# Reworking an antibody Fv against a Marinobacter GGDEF domain

The target is a GGDEF domain-containing protein from Marinobacter, and the sequence shown may be only one domain of it.

Target: MSVIAIDFDHFKAVNDTHGHNVGDPVLVEVASVFRQFSRDRDLVARFGGEEFVILLPGADLAEAFGCAERIRNAVEAMIIDGGDGLAVQVTVSVGVAEVNPLLESVEGAVKRADRSLYEAKAGGRNRVCGYDVPAGKALPT

Starting antibody, heavy and light variable chains: VH: QVQLVQSGAEVKKPGSSVKVSCKASGGSFRDSINSWVRQAPGQGLEWMGGIFPFSGNTNYAQKFQGRVTITADESTSTAYMELSSLRSEDTAVYYCARTEFGEPYFAFWGQGTLVTVSS VL: DIQMTQSPSSLSASVGDRVTITCRASQSVYDDLNWYQQKPGKAPKLLIYAADNLESGVPSRFSGSGSGTDFTLTISSLQPEDFATYYCQQDDGQPLTFGQGTKVEIK

Predicted complex (target, then binder):
Amino acid sequence: MSVIAIDFDHFKAVNDTHGHNVGDPVLVEVASVFRQFSRDRDLVARFGGEEFVILLPGADLAEAFGCAERIRNAVEAMIIDGGDGLAVQVTVSVGVAEVNPLLESVEGAVKRADRSLYEAKAGGRNRVCGYDVPAGKALPT
Amino acid sequence: QVQLVQSGAEVKKPGSSVKVSCKASGGSFRDSINSWVRQAPGQGLEWMGGIFPFSGNTNYAQKFQGRVTITADESTSTAYMELSSLRSEDTAVYYCARTEFGEPYFAFWGQGTLVTVSS
Amino acid sequence: DIQMTQSPSSLSASVGDRVTITCRASQSVYDDLNWYQQKPGKAPKLLIYAADNLESGVPSRFSGSGSGTDFTLTISSLQPEDFATYYCQQDDGQPLTFGQGTKVEIK
Repeated sequence: MSVIAIDFDHFKAVNDTHGHNVGDPVLVEVASVFRQFSRDRDLVARFGGEEFVILLPGADLAEAFGCAERIRNAVEAMIIDGGDGLAVQVTVSVGVAEVNPLLESVEGAVKRADRSLYEAKAGGRNRVCGYDVPAGKALPT
Repeated sequence: QVQLVQSGAEVKKPGSSVKVSCKASGGSFRDSINSWVRQAPGQGLEWMGGIFPFSGNTNYAQKFQGRVTITADESTSTAYMELSSLRSEDTAVYYCARTEFGEPYFAFWGQGTLVTVSS
Repeated sequence: DIQMTQSPSSLSASVGDRVTITCRASQSVYDDLNWYQQKPGKAPKLLIYAADNLESGVPSRFSGSGSGTDFTLTISSLQPEDFATYYCQQDDGQPLTFGQGTKVEIK
């Protein structure tokens, strides 16, 4: 199992510039991309205004990273109709983590994905970060 | 509260290397990006690079690529910056700076380390 | 690289004056713009983050405004302890970059 943590880049700027009447439909359209790239067994969950988590049962880190990159690329390519000829573009930053069921819970893997998400944002946004935990090392708590 | 304590001032000859330490107390060392910023005498602030201790990943400003190495030791909550092939223009105060829990801005700064490069 | 240009490079002012410092980015940094104060021989101190958020413990006479490429730091009533050098800094992308600084001096 793997976890994908997603956050919208500069979403406050969309709302500040165009208002919630534009921002809310943008969230809806982008969230539909998360579901388009999900399998029947995957779980897409919203954890805040612009924060999303995807659970990928049976996926390893490489598979999760590939899924996350396809999502990020698809969102980057979107041009969203904001009304009255307004075109809105957004990007997402993404963190991924593979659950090690011998060493951690799903909540632990979500926390690790969230740390990789922070790294993606700090690295310039619009990117995917993740890492392998070396075998035999204690996972971060 | 987070505190950052840096190693003492150093005098170096051209062509040598310097390694400056930054020991953190308080907060989560692993979950914060540790960055290095320098200031030449009478000049402004210049970001050199940083490390995310959780992943071990580093990023360096292109100007310092190949000369700077930033490392972190979680067991001592200490970040290190090593600058090699020193020149006189590397004379500066070197600051470590740190974010708070996933925040992108530098809320915490070390006291600075003066490195003087002279013959 | 995102270039940050501050204006003015220095200014002289009296206690009680309203002081305005501007910062211009070479491309949009959205609201990813921070302001720091530095006194001689001391490390920089964070004043404002994300363009207009006052850091805890910073006096309310400091304020930030702007978005995109144009940003302003305002000191509504200058106090003796505010004579320092001020830097803007973007954290939108790497390399992180600072303005060249604005020195605020006693008139």

Every structure and outcome below is a computed estimate, and any real binding effect would have to be confirmed by experiment. Residues are numbered sequentially along each chain.

## Heavy CDR-H3 and light CDR-L3

The first variant paired heavy F101Y, in CDR-H3, with light Q94L, in CDR-L3. It was superior to the starting design by the score and became the working design. Heavy Phe101 had made no steady contact with the target. Tyr101 hydrogen-bonded to the target's Asp114 and to the backbone of its Arg115, and it packed against Arg115 and Tyr118. Light Gln94 had hydrogen-bonded to the backbone of target Ala122, whereas Leu94 packed on Gly123 instead. Tyrosine's hydroxyl probably helped, since phenylalanine has no polar group to offer here, but the two mutations were made together and their shares cannot be separated.

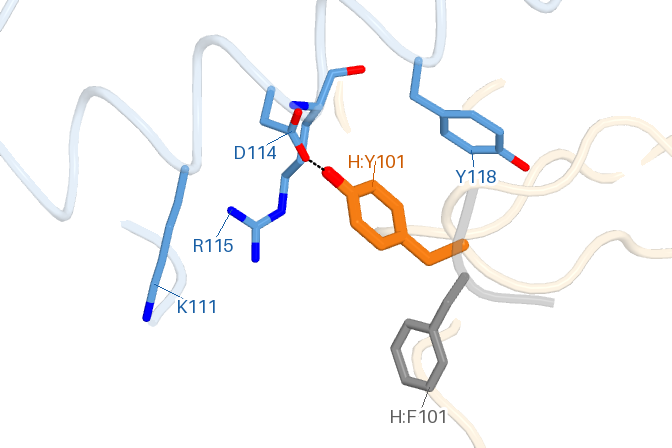
Heavy F101Y near target residues Asp114, Arg115 and Tyr118, with the old side chain in gray, the new one in orange and the target's residues in blue. Only one of the repeated predictions is pictured each time, with dashes for its possible hydrogen bonds; the text counts only contacts that most of the models share.

## Light-chain loops facing His10 and Arg125

Next came a variant with light D32A, in CDR-L1, and light D92Y, in CDR-L3. By the score it was far inferior, so the working design stayed as it was. Both aspartates had hydrogen-bonded to the target's His10 and formed salt bridges with its Arg125, and Asp92 also reached Arg125 through its backbone. With both replaced, the model no longer settled on a reliable placement, so the new side chains' contacts cannot be read. A likely reason is that Arg125 lost both of its acidic partners at once, though the pair does not show which loss mattered more.

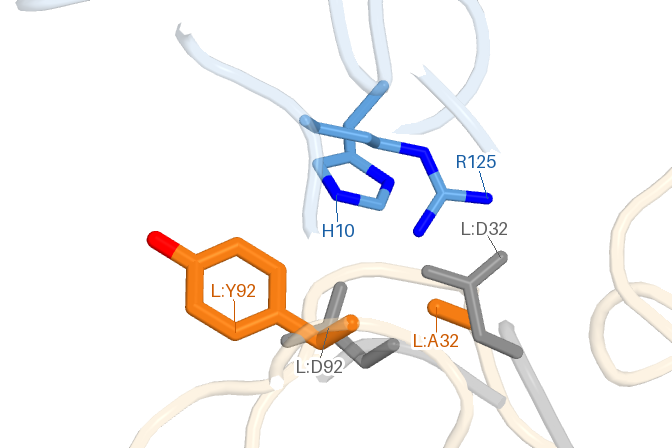
Light D32A and D92Y, drawn with target residues His10 and Arg125.

Another variant combined light Y30M and light D32N, both in CDR-L1. This one, too, was inferior by a wide margin, and it was set aside. In the working design, light Tyr30 packed on target His10, while light Asp32 hydrogen-bonded to His10 and paired with the charge of Arg125. Methionine gave up the aromatic ring, and asparagine kept the polarity but not the charge. Either change may have hurt, but again no dependable pose emerged, and the two effects remain tangled.

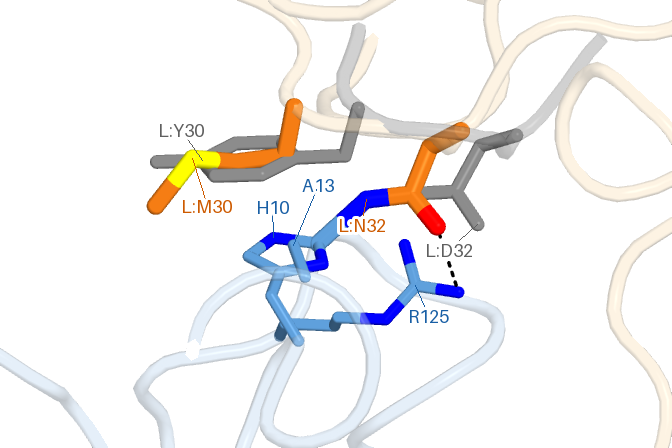
Light Y30M and D32N, drawn with target residues His10, Ala13 and Arg125.

## Heavy CDR-H2 and CDR-H3 around Arg115 and Tyr118

Heavy F52Y, in CDR-H2, was tested alone. The variant was superior by the score and was carried forward. Phe52 had packed on the target's Arg115, Tyr118 and Glu119. Tyr52 kept all of that packing and added a hydrogen bond to the backbone of Arg115. On the light chain, Asp91 lost a backbone hydrogen bond to target Arg125. The simplest reading is that the added hydroxyl gave the ring a polar contact at no cost to its packing.

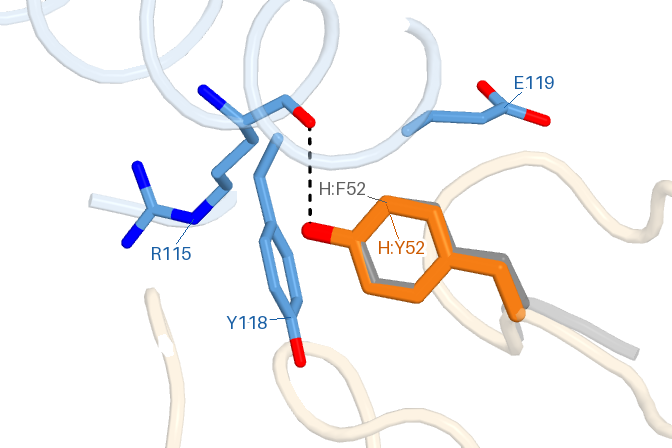
Heavy F52Y against target residues Arg115, Tyr118 and Glu119.

Heavy T99I, in CDR-H3, was also a single mutation. Scored against the working design it was inferior, and it was not kept. The side chain of Thr99 had hydrogen-bonded to target Tyr118. Isoleucine cannot do that, and only a backbone hydrogen bond to Tyr118 remained at this position. Nearby, heavy Tyr52 stopped packing on Arg115, and heavy Tyr101 lost its hydrogen bonds to the backbones of Asp114 and Arg115. Light Asp91 regained its backbone bond to Arg125. The missing threonine hydroxyl probably accounts for part of the drop.

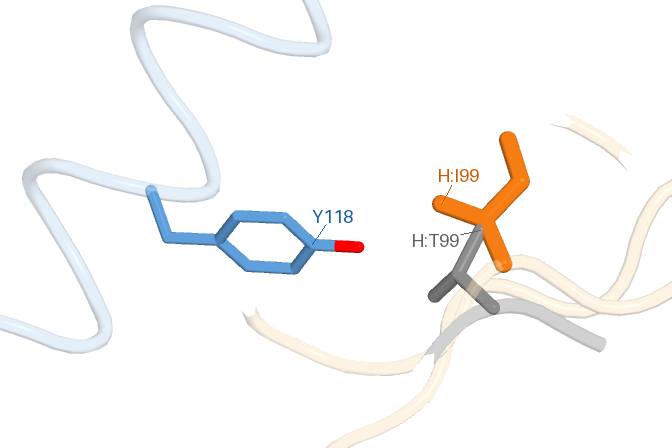
Heavy T99I beside target residue Tyr118.

## Mutations spread over both chains

One variant changed three positions: heavy I33Y in CDR-H1, heavy Y101V in CDR-H3 and light D32W in CDR-L1. The score put it far below the working design, which was retained. Before the change, heavy Ile33 packed on target Tyr118, and heavy Tyr101 hydrogen-bonded around Asp114 and Arg115 while packing on Arg115 and Tyr118. Light Asp32 held a salt bridge with Arg125. The modelled complex lost its defined placement, so no new contacts can be trusted. Valine cannot replace tyrosine's side-chain hydrogen bonds, which may have contributed, but nothing here isolates one mutation from the other two.

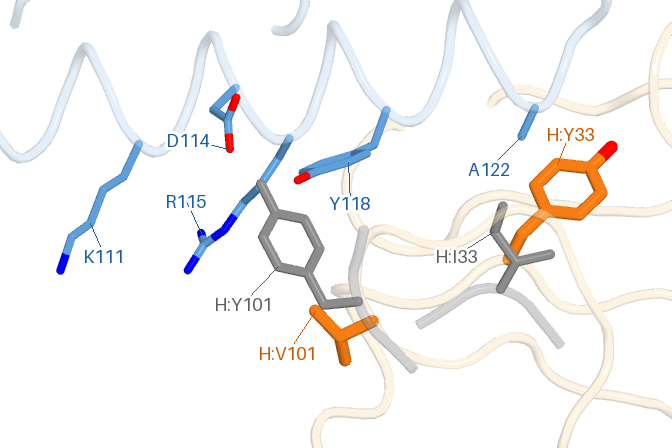
Heavy I33Y and Y101V, drawn with target residues Asp114, Arg115, Tyr118 and Ala122.

A different trio followed: heavy P104L and heavy Y105P, neighbors in CDR-H3, with light D32Q in CDR-L1. It was superior by the score and became the new working design. Neither heavy Pro104 nor heavy Tyr105 had made steady contact with the target. Leu104 now packed on Ala122, while Pro105 still touched nothing steadily. Light Gln32 exchanged the salt bridge with Arg125 for a hydrogen bond and packing on the same residue. Heavy Tyr101 lost its hydrogen bond to the backbone of Asp114. The new nonpolar contact between Leu104 and Ala122 is a reasonable source of the gain, but credit belongs to the trio as a whole.

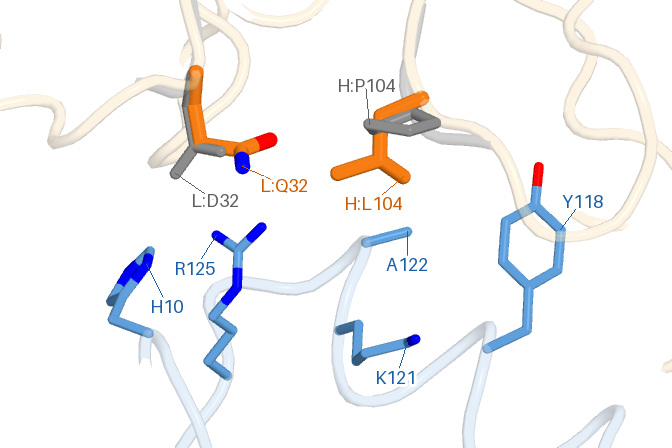
Heavy P104L and light D32Q, drawn with target residues Ala122 and Arg125 among their neighbors.

## Heavy CDR-H2 beside Tyr131

The next variant joined heavy F54Y and heavy N57H, both in CDR-H2, to light D92W in CDR-L3. It was inferior by the score, and the working design stood. Heavy Phe54 had packed on the target's Arg112, Arg115 and Tyr131. Tyr54 left Arg112, picked up Pro140 and made a backbone hydrogen bond to Tyr131. His57 kept Asn57's hydrogen bond and packing with Glu119. Light Trp92 packed on Asp9, His10 and Arg125 and kept the backbone bond to Arg125, but lost the hydrogen bond to His10 and the salt bridge to Arg125. Elsewhere, heavy Tyr52 lost its hydrogen bond to the backbone of Arg115. The lost charge pairing is a plausible cause, though this combination cannot prove it.

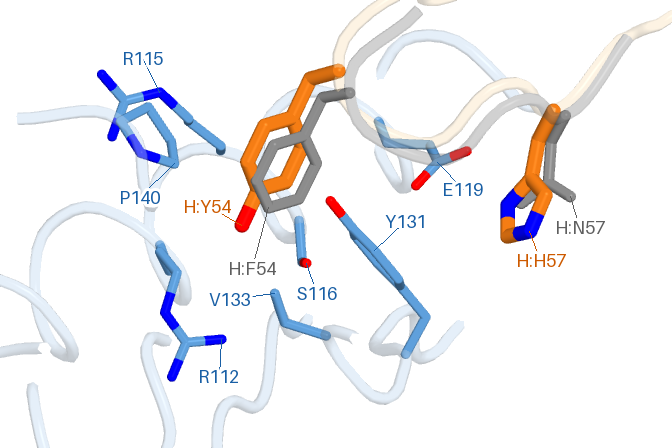
Heavy F54Y and N57H, drawn with target residues Arg112, Arg115, Glu119, Tyr131 and Pro140.

Heavy F54L then tested position 54 by itself. The score barely distinguished it from the working design, which was kept. Leu54 still packed on Arg115 and Tyr131, and it too exchanged Arg112 for Pro140. Heavy Ile33 gained packing on Ala122 and heavy Ser55 on Tyr131, while heavy Tyr52 lost its packing on Arg115. This spot apparently needs a sizeable nonpolar side chain more than it needs an aromatic one.

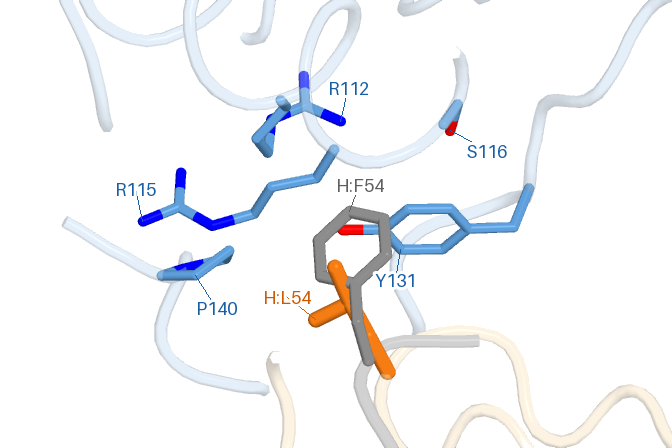
Heavy F54L, drawn with target residues Arg112, Arg115, Tyr131 and Pro140.

## The CDR-H3 tip and light Asp92

Heavy G102K placed a long, positively charged side chain in CDR-H3. By the score it was neither superior nor inferior to any meaningful degree, and it was not adopted. Gly102 had only grazed target Tyr118, whereas Lys102 formed a salt bridge with Asp114. Opposite charges suit each other, yet the contacts do not explain why the new pairing brought no predicted benefit.

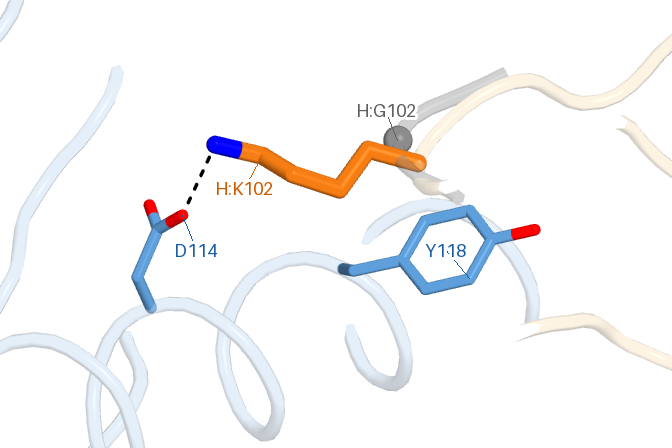
Heavy G102K near target residues Asp114 and Tyr118.

Light D92W was now tried without partners. It was far inferior by the score and was rejected. Trp92 made the same exchange as in the earlier trio: packing on Asp9, His10 and Arg125 in place of the hydrogen bond to His10 and the salt bridge to Arg125. Heavy Tyr52 again lost its hydrogen bond to the backbone of Arg115. The likeliest explanation is that a neutral ring, however broad its packing, did not make up for a negative charge facing Arg125.

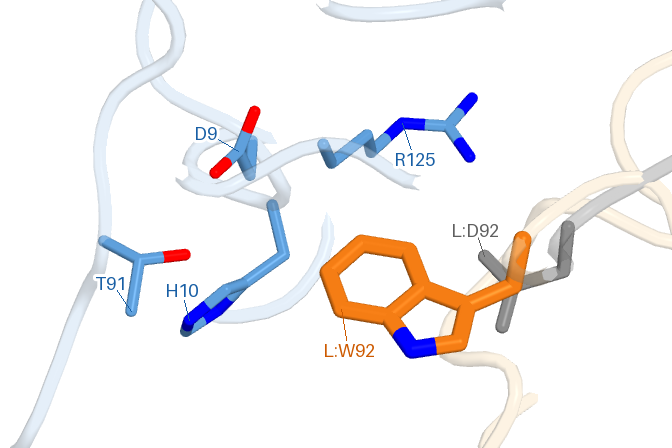
Light D92W, drawn with target residues Asp9, His10 and Arg125.

## Heavy CDR-H2 and its neighbors

Heavy S55R replaced a small CDR-H2 residue with a large, charged one. The variant was far inferior by the score and went no further. Ser55 had made one hydrogen bond to target Glu119. Arg55 formed a salt bridge with Glu119, packed on it and on Tyr131, and hydrogen-bonded to the backbones of Gly130, Tyr131 and Val133. Heavy Asp31 lost its packing on Arg115. That one loss seems small beside so many new contacts, so the contacts do not account for the result.

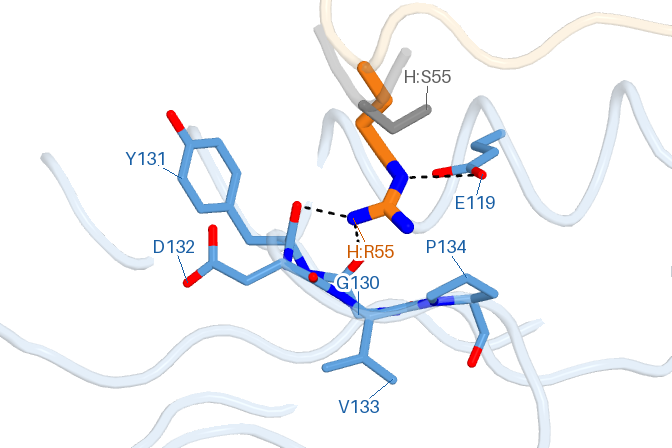
Heavy S55R, drawn with target residues Glu119, Gly130, Tyr131 and Val133.

Three mutations came together next: heavy I33T in CDR-H1, heavy L104S in CDR-H3 and light L94D in CDR-L3. The outcome was far inferior by the score, leaving the working design in place. Thr33 only brushed target Tyr118, where Ile33 had packed, and Ser104 lost Leu104's contact with Ala122. Light Asp94 gave up packing on Gly123 for a salt bridge with Arg127. Heavy Tyr52, Thr99 and Glu103 each lost a hydrogen bond to Arg115 or Tyr118. Replacing three nonpolar side chains with polar ones probably weakened the packing, but the individual effects are unknown.

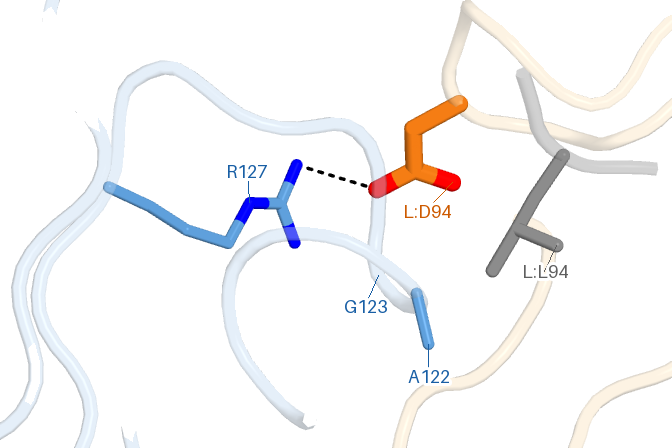
Light L94D near target residues Gly123 and Arg127.

Heavy Y52D returned to CDR-H2 with a single mutation. It was inferior by the score and was not carried forward. Asp52 formed a salt bridge with target Arg115 but lost tyrosine's packing on Arg115 and Tyr118, and its negative charge sat close to that of Glu119. Meanwhile, heavy Asp31 lost its own salt bridge with Arg115. The charge pairing had in effect moved from one aspartate to another, and repulsion from Glu119 may have added to the cost.

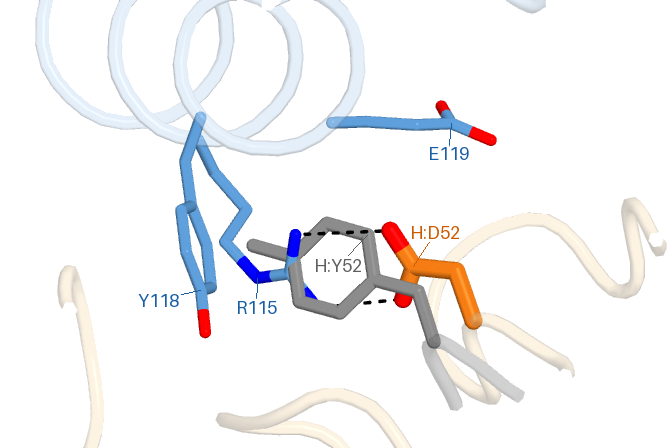
Heavy Y52D, drawn with target residues Arg115, Tyr118 and Glu119.

The best design overall was therefore the one that joined heavy F101Y, F52Y, P104L and Y105P to light Q94L and D32Q. It was far superior to the starting antibody by the score.

Best design, heavy and light variable chains: VH: QVQLVQSGAEVKKPGSSVKVSCKASGGSFRDSINSWVRQAPGQGLEWMGGIYPFSGNTNYAQKFQGRVTITADESTSTAYMELSSLRSEDTAVYYCARTEYGELPFAFWGQGTLVTVSS VL: DIQMTQSPSSLSASVGDRVTITCRASQSVYDQLNWYQQKPGKAPKLLIYAADNLESGVPSRFSGSGSGTDFTLTISSLQPEDFATYYCQQDDGLPLTFGQGTKVEIK

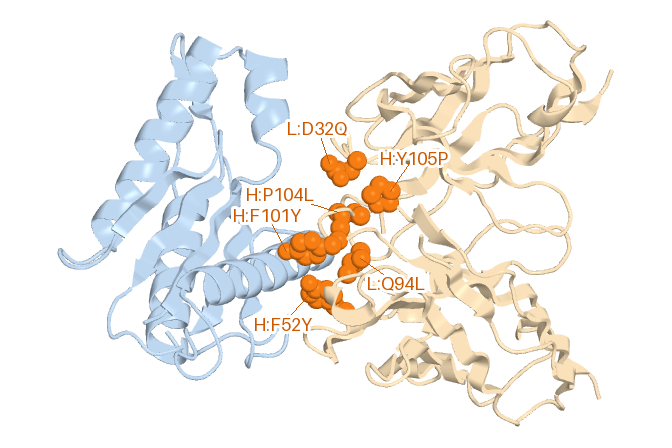
The whole complex, with the target in pale blue, the binder in pale orange and the side chains that differ from the start as orange spheres.

## What this target wants from a binder

The predictions favored tyrosine at heavy 52, where the ring packs around Arg115, Tyr118 and Glu119 and the side chain also hydrogen-bonds to the backbone of Arg115. Phenylalanine scored lower there, and so did aspartate. Tyrosine also looked favorable at heavy 101, although it arrived with another mutation. Threonine at heavy 99 was preferred to isoleucine.

On the light chain, the clearest need was aspartate at position 92, facing His10 and Arg125; tryptophan alone was heavily penalized there. Position 32 was less strict. Glutamine served well as part of a successful trio, while alanine, asparagine and tryptophan appeared only in failed combinations.

Nonpolar side chains seemed to suit heavy 33 and 104 and light 94, though the evidence comes from grouped mutations. Heavy 54 accepted either phenylalanine or leucine. The predictions advised against arginine at heavy 55, despite its many contacts, and against a negative charge at heavy 52, close to Glu119. A new salt bridge was no guarantee of a better score.